Changing a nanobody against a Marinomonas glutaredoxin

The starting design is a nanobody that rests all three of its binding loops, the CDRs, on glutaredoxin 1/glutaredoxin 3 from Marinomonas. Every structure here is computed, and every effect on binding comes from a model's assessment of the interface rather than from measurement.

Target: MAEYILYGDDACLFCRRAREVLDEHQIDFTFIDVLQECISKSALSKIVGHEVYTLPQVFKGDNYLGGYHELQKSFQII

Starting nanobody: QVQLVETGGGLVQPGGSLKLSCAASGSISSLILVGWYRQAPGKQRELVATMIRRVRADSEDSVKGRFTISRDNAKNTVYLQMNSLKPEDTAVYYCNAIRPGRNNPRYWGQGTQVTVSS

Folding the sequences together gives this model.
Amino acid sequence: MAEYILYGDDACLFCRRAREVLDEHQIDFTFIDVLQECISKSALSKIVGHEVYTLPQVFKGDNYLGGYHELQKSFQII
Amino acid sequence: QVQLVETGGGLVQPGGSLKLSCAASGSISSLILVGWYRQAPGKQRELVATMIRRVRADSEDSVKGRFTISRDNAKNTVYLQMNSLKPEDTAVYYCNAIRPGRNNPRYWGQGTQVTVSS
């Protein structure tokens, strides 16, 4: 069972937009607030498997999708 | 619906080592984030170490390099290896975890006492 996991910051605009995209498609997700959980950019890069500089970082199950734009584009592919 | 139980606390001399265990009564393989916090008397609970999936996140500067979090999904157990213990590490140590889901249900253990004293 694939599930969406977003690593982000609640104050980040693209993090809110990513959650809105998932809500619009009625998809459950987990949002991990990197500030609340003390996840540095270095730690997040290890989770992703390569260096990342932006938020959000989005997974579908074990598959890394990318950031907000990659998530949004994933719903436009048939 | 997940219960977390910490064990392995006790009295240890300065410079000693201790390994804490956190056993989950439910499936831990579905847990996204697991972590250890501690609370000394009269102080706020503070984060010690966090692990997301199999990746260790940052730890507090005061314990960096001395404490290591790990997990064994087959045993439904999270560990905290504590080395080079100091009297200021004396606290109740709590395990916690987050299940997947929109509200991120967070579960806490009851704590285990660690006392570092001569």
């Amino acid at each position: 069972m694939a599930e969406y996991i977003l690593y982000g910051d609640d104050a980040c605009l693209f993090c809110r937009r990513a959650r809105e995209v998932l809500d619009e498609h009625q998809i459950d997700f987990t949002f991990i607030d990197v500030l609340q959980e003390c996840i540095s950019k270095s730690a997040l890069s290890k989770i992703v498997g390569h260096e990342v500089y932006t938020l959000p970082q989005v997974f579908k199950g074990d598959n890394y999708l990318g950031g907000y734009h990659e998530l949004q584009k994933s719903f436009q592919i048939i | 619906q997940v219960q977390l139980v910490e064990t392995g606390g006790g009295l240890v001399q300065p410079g000693g080592s201790l390994k804490l265990s956190c056993a989950a009564s439910g499936s831990i393989s579905s847990l996204i984030l697991v972590g250890w916090y501690r609370q000394a008397p009269g102080k706020q609970r503070e984060l010690v170490a966090t692990m997301i999936r199999r990746v260790r996140a940052d730890s507090e500067d005061s314990v960096k390099g001395r404490f290591t979090i790990s997990r064994d999904n087959a045993k439904n157990t999270v560990y905290l290896q504590m080395n080079s213990l100091k009297p200021e590490d004396t606290a109740v140590y709590y395990c916690n975890a987050i299940r997947p889901g929109r509200n991120n249900p967070r579960y806490w253990g009851q704590g285990t006492q660690v006392t570092v004293s001569s």

Numbering is sequential along each chain, not by an antibody scheme. CDR1 lies against the target's strand residues Ile5, Thr30 and Ile32, CDR2 reaches its Tyr7, Ile47 and Asp62, and CDR3 follows its Phe29 and Thr30. Each mutant is compared with the parent sequence, the best design so far. The residues being changed always belong to the nanobody.

In CDR2, Ala57 only grazes the target's Cys38, Ile39 and Ala43. What does Ala57 to Ile do?

Prediction: The change is predicted to stabilize the complex and is carried forward. Ile57 rests against the target's Ile39 and Ala43, probably filling hydrophobic space that alanine leaves empty. Elsewhere, the nanobody's Ile98 meets target Ile32, while its Asp58 loses a hydrogen bond to target Ser40.

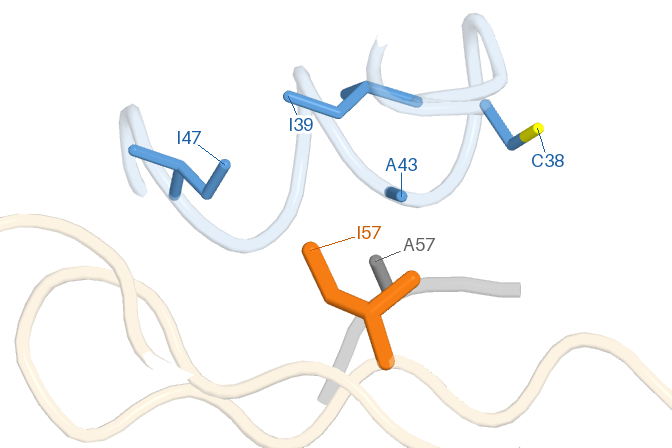
Ala57 to Ile near target Cys38, Ile39, Ala43 and Ile47, with the old side chain gray, the new one orange and target residues blue. Each close-up shows one of several predicted models, with close polar atoms joined by dashes; some don't hold up in repeat predictions, and the text doesn't count them.

The backbone of Gly101, in CDR3, hydrogen-bonds to target Thr30. How does Gly101 to Asn fare?

Prediction: This mutant is predicted to bind more weakly and is set aside. The model cannot place it reliably. A side chain may crowd the close approach to the target, or disfavor a backbone shape that glycine adopts easily.

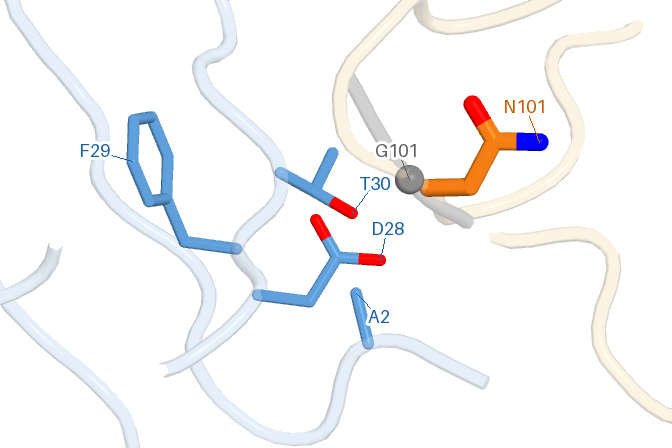
Gly101 to Asn near target Ala2, Asp28, Phe29 and Thr30.

The nanobody's Ile32, in CDR1, contacts the target's Ile5, Thr30 and Ile32. What follows from Ile32 to Val?

Prediction: Tighter binding is predicted, and Val32 joins the parent sequence. It keeps target Thr30 and Ile32 but lets go of Ile5, and the nanobody's Ile98 loses its contact with target Ile32. Lost contacts do not explain a gain, though the shorter side chain may sit more comfortably against the strands.

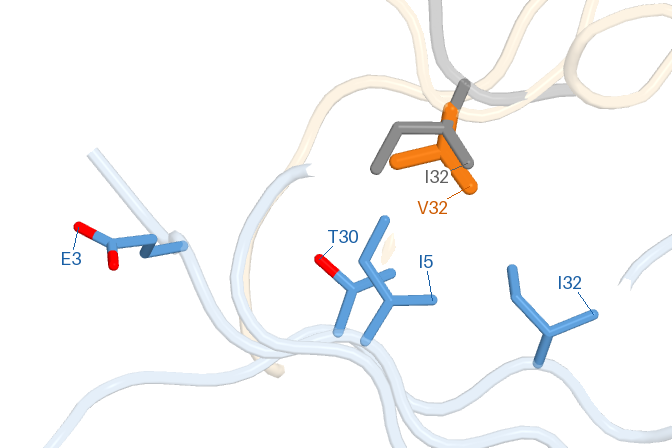
Ile32 to Val near target Glu3, Ile5, Thr30 and Ile32.

Leu33 in CDR1 leans on target Glu37, which Ile98 in CDR3 just brushes. Arg102 forms salt bridges with target Asp23 and Asp28, lies against Phe29, and hydrogen-bonds through its backbone to Asp28 and Phe29. What if Leu33 to Ile, Ile98 to Arg and Arg102 to Thr come together?

Prediction: The combination is predicted to destabilize the complex greatly and is dropped. No dependable binding geometry emerges. Threonine cannot make arginine's salt bridges, but this mutant cannot show which change is responsible.

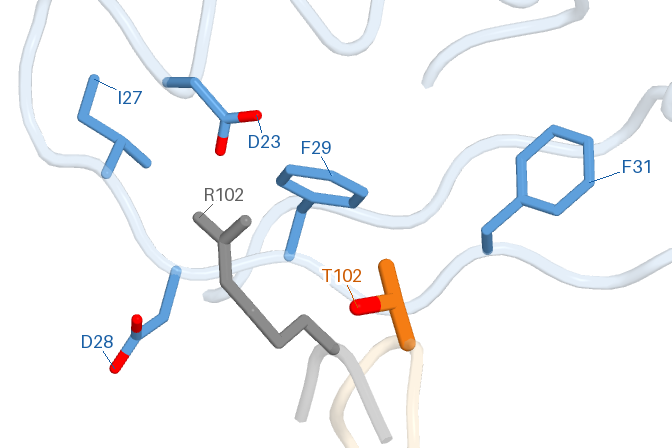
Arg102 to Thr near target Asp23, Ile27, Asp28, Phe29 and Phe31.

What about Leu33 to Ile alone, where leucine leans on target Glu37?

Prediction: It is predicted to bind much more weakly, so leucine stays. Ile33 touches both Glu37 and Ile32 of the target, so lost contact is not the explanation. Isoleucine branches closer to the backbone, which may fit poorly here. This change could account for much of the previous loss.

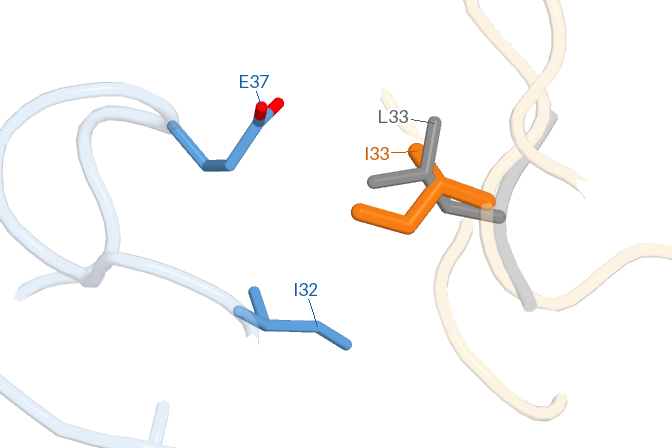
Leu33 to Ile near target Ile32 and Glu37.

With Val32 now in the parent sequence, Gly101 still bonds through its backbone to target Thr30. How does Gly101 to Asn do in this setting?

Prediction: It is predicted to destabilize the complex severely and is not kept. The mutant's placement is again uncertain, suggesting that the difficulty is local to this part of CDR3.

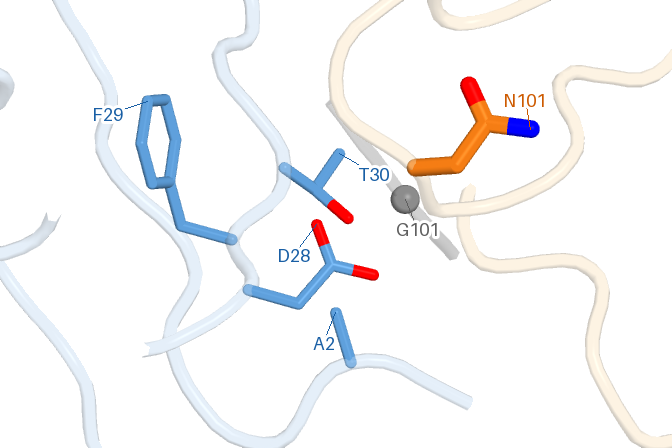
Gly101 to Asn, on the Val32 parent, near target Ala2, Asp28, Phe29 and Thr30.

Ile57 sits against target Ile39 and Ala43. What is the effect of Ile57 to Val?

Prediction: Weaker binding is predicted, and isoleucine remains. Val57 only skims the target's Cys38 and Ala43. Like alanine, it seems too short to fill the space.

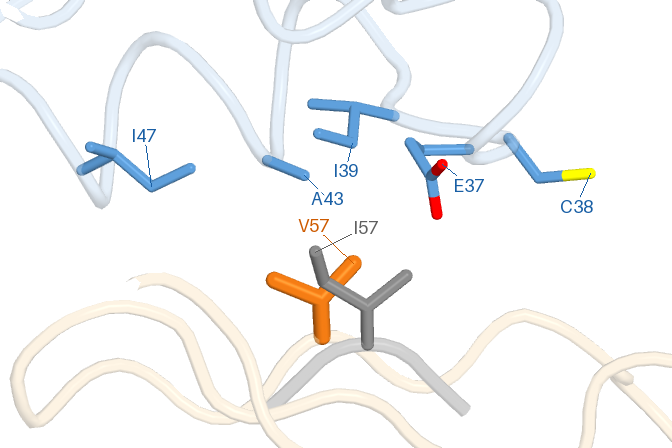
Ile57 to Val near target Glu37, Cys38, Ile39, Ala43 and Ile47.

And what of Ile57 to Phe, at that same contact with target Ile39 and Ala43?

Prediction: This mutant is predicted to bind far more weakly and is discarded. The ring keeps target Ala43 and reaches Ile47 but loses Ile39. Shape probably matters as well as hydrophobicity, since isoleucine does better than both smaller and larger residues.

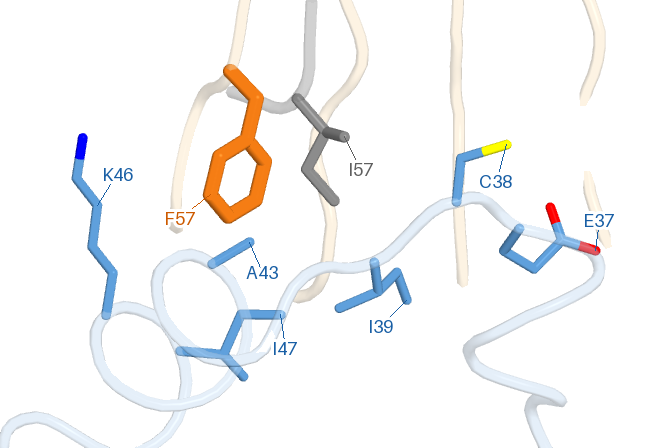
Ile57 to Phe near target Glu37, Cys38, Ile39, Ala43, Lys46 and Ile47.

Arg53 in CDR2 lies against target Phe59, hydrogen-bonds to the backbone of Gly61 and forms a salt bridge with Asp62. What does Arg53 to Gln bring?

Prediction: The change is predicted to destabilize the complex sharply, so Arg53 stays. Gln53 has only glancing contact with target Ile5, Tyr7 and Gly61, and probably lacks the reach and charge this site needs. New contacts from the nanobody's Ile57 to target Ile47, and its Ile98 to target Ile32, do not compensate.

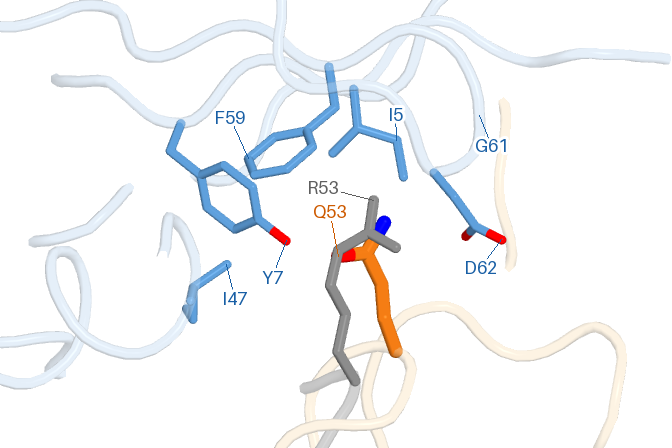
Arg53 to Gln near target Ile5, Tyr7, Ile47, Phe59, Gly61 and Asp62.

Back at Gly101 and its backbone bond to target Thr30, how does Gly101 to His compare?

Prediction: Much weaker binding is predicted, and glycine is retained. The model finds no convincing arrangement. Together with asparagine, this suggests there is little room for a side chain, although neither is very small.

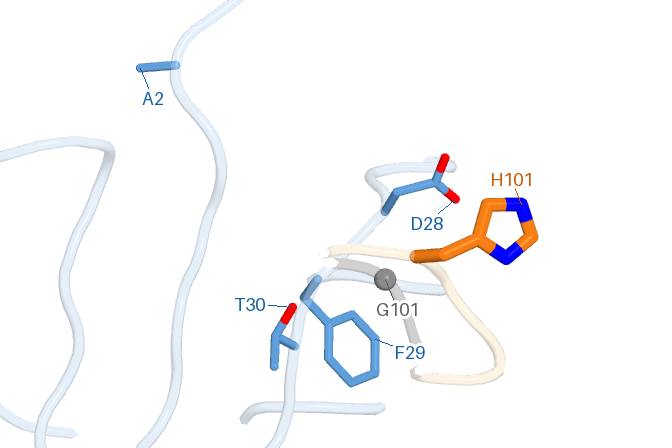
Gly101 to His near target Ala2, Asp28, Phe29 and Thr30.

Arg53 still engages target Phe59, Gly61 and Asp62. What happens with Arg53 to Val?

Prediction: This too is predicted to destabilize the complex greatly and is left behind. Its position on the target is uncertain. Valine is shorter than arginine and uncharged, as is glutamine, which supports the idea that a long, positive side chain matters.

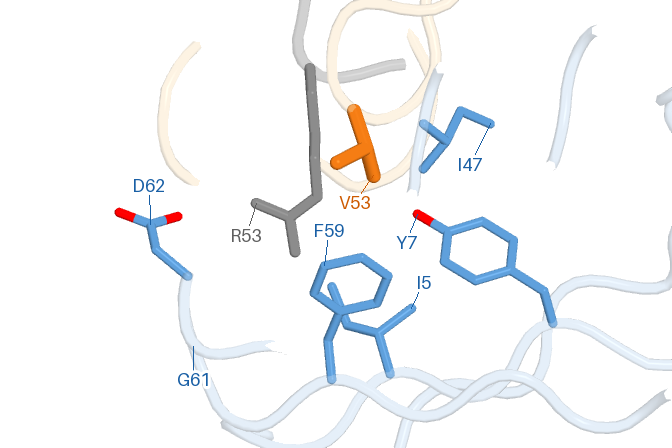
Arg53 to Val, laid onto the parent's pose, near target Ile5, Tyr7, Ile47, Phe59, Gly61 and Asp62.

Arg106 in CDR3 forms a salt bridge with target Glu37. Where does Arg106 to Asn lead?

Prediction: The mutant is predicted to bind far more weakly and is not adopted. Asn106 touches target Gln36 and hydrogen-bonds to Glu37, as does the nanobody's Tyr37. The nanobody's Ile57 gains target Ile47, while its Arg53 loses target Phe59. The interface appears to shift, and neutral hydrogen bonds seem a poor substitute for the charge pair.

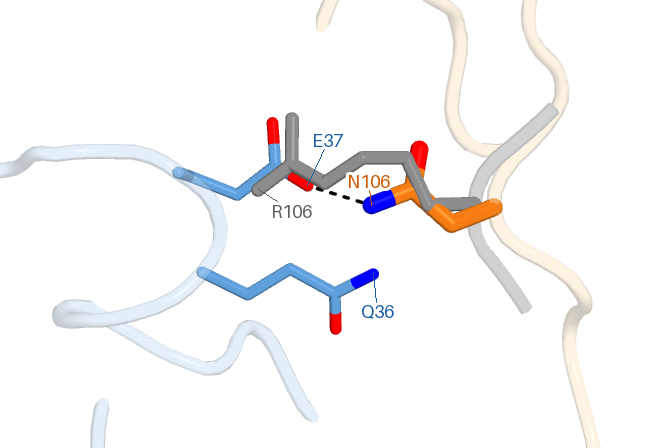
Arg106 to Asn near target Gln36 and Glu37, with the old nanobody laid onto the new pose.

Arg99, also in CDR3, makes only faint contact with target Thr30. What comes of Arg99 to Thr?

Prediction: Predicted binding is essentially unchanged, and the parent sequence stands. Thr99 is just as marginal, although the nanobody's Val32 picks up target Ile5 and its Ile98 picks up target Ile32. With no acidic partner on the target, this arginine probably contributes little.

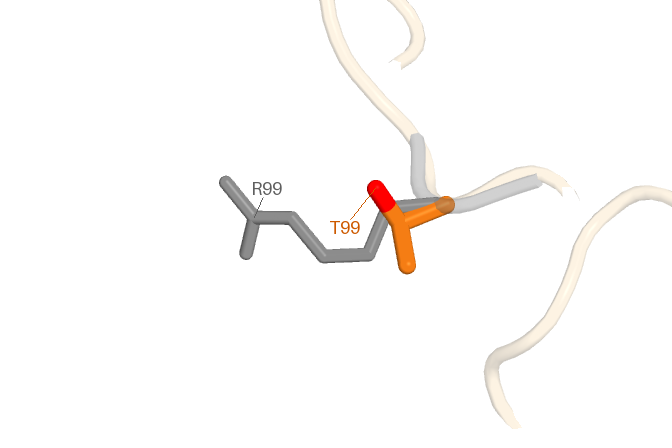
Arg99 to Thr, with no target residue close enough to draw.

Arg54 in CDR2 has no lasting contact with the target. What does Arg54 to Gly do?

Prediction: It is predicted to stabilize the complex, and Gly54 is carried forward. Glycine has no steady contact either, so the contacts offer no explanation. Its flexibility might help the loop position its neighbors.

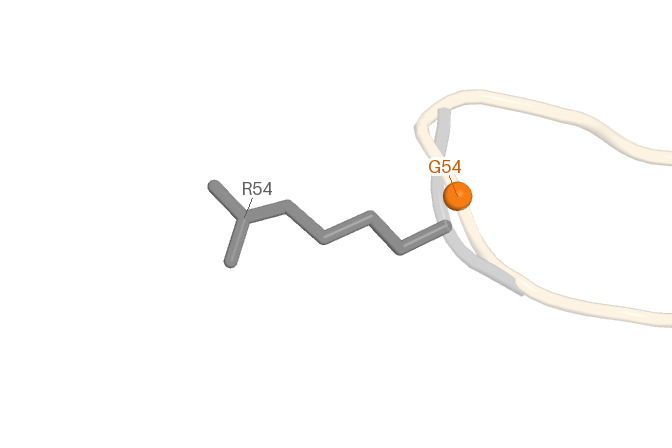
Arg54 to Gly, with no target residue close enough to draw.

Ile98 lightly brushes target Ile32 and Glu37. How does Ile98 to Leu turn out?

Prediction: The mutant is predicted to bind more weakly and is set aside. Leu98 only grazes target Ile32, while the nanobody's Asn104 gains a hydrogen bond to the backbone of target Phe31. These small differences do not clearly explain the loss.

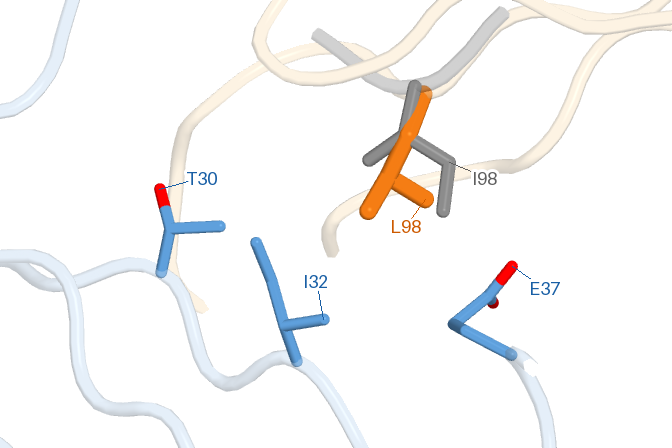
Ile98 to Leu near target Thr30, Ile32 and Glu37.

Along CDR3, Ile98 brushes target Ile32 and Glu37, Pro100 skims target Met1, Ala2 and Thr30, and Asn104 has no steady partner. What if Ile98 to Leu, Pro100 to Ala and Asn104 to Pro are combined?

Prediction: Together they are predicted to stabilize the complex, and all enter the parent sequence. Leu98 rests on target Glu37, Pro104 meets target Phe31, and Ala100 stays peripheral. The nanobody's Gly101 gains a backbone-to-backbone hydrogen bond with target Phe31, while its Arg102 loses its bonds to target Asp28. Moving the proline may reshape the loop to follow the target's strand. Leu98 alone is unfavorable, so the gain seems to need one or both other changes.

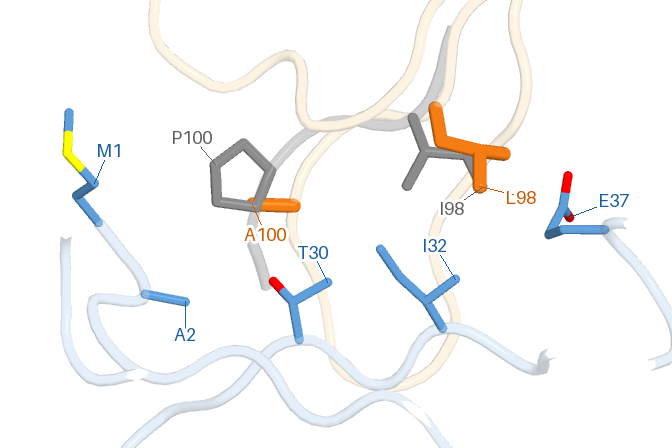
Pro100 to Ala and Ile98 to Leu near target Met1, Ala2, Thr30, Ile32 and Glu37.

Ile52 in CDR2 nestles among target Tyr7, Ile39 and Ile47. What results from Ile52 to Val?

Prediction: This mutant is predicted to bind more tightly and is kept. Val52 holds target Tyr7 and Ile47 but releases Ile39, which the nanobody's Ile57 still covers. The smaller side chain may ease crowding, though the contacts alone do not show this.

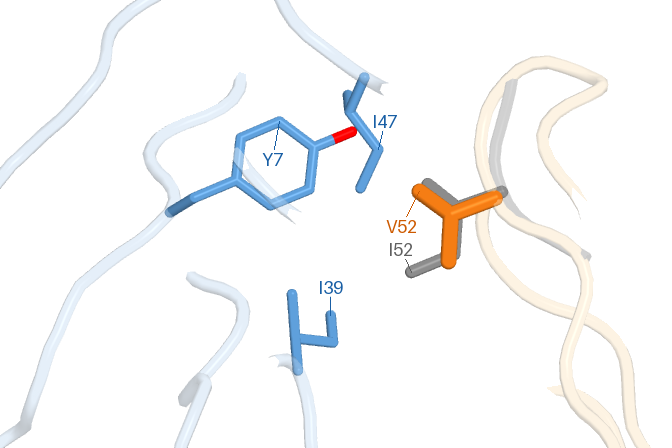
Ile52 to Val near target Tyr7, Ile39 and Ile47.

That mutant is the best design overall, predicted to bind far more tightly than the start, with a confidently modelled interface. It carries Val32, Val52, Gly54, Ile57, Leu98, Ala100 and Pro104.

Final nanobody: QVQLVETGGGLVQPGGSLKLSCAASGSISSLVLVGWYRQAPGKQRELVATMVRGVRIDSEDSVKGRFTISRDNAKNTVYLQMNSLKPEDTAVYYCNALRAGRNPPRYWGQGTQVTVSS

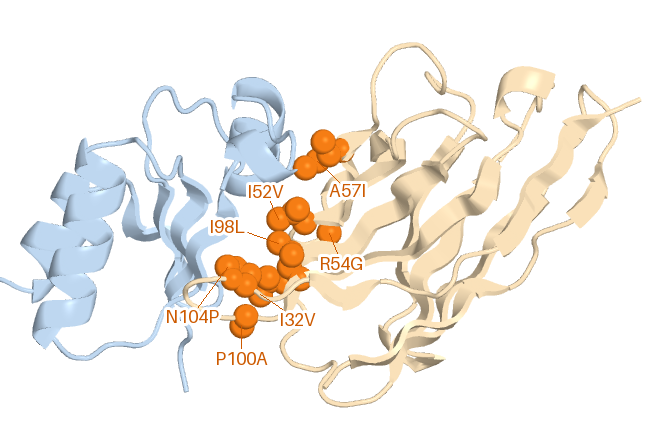
The final complex, with the target pale blue, the nanobody pale orange and side chains that differ from the start as orange spheres.

For this target, the predictions favor closely sized hydrophobic side chains: Val32 on the target's Thr30 and Ile32, Leu33 on its Glu37, Val52 on its Tyr7 and Ile47, and Ile57 on its Ile39 and Ala43. The nanobody's Leu47 and Val55, never varied, cover the target's Cys38 and its Lys46 and Ile47, respectively.

They also favor arginines facing acids, with Arg53 at target Asp62 and Arg106 at target Glu37. Arg102 pairs with target Asp23, though it is never changed alone. CDR3 does best with Gly101 bonding along the target's strand, and with Leu98, Ala100 and Pro104 as a set. The predictions argue against sizable side chains at nanobody position 101, isoleucine at 33, shorter or aromatic residues at 57, and neutral replacements for Arg53 or Arg106.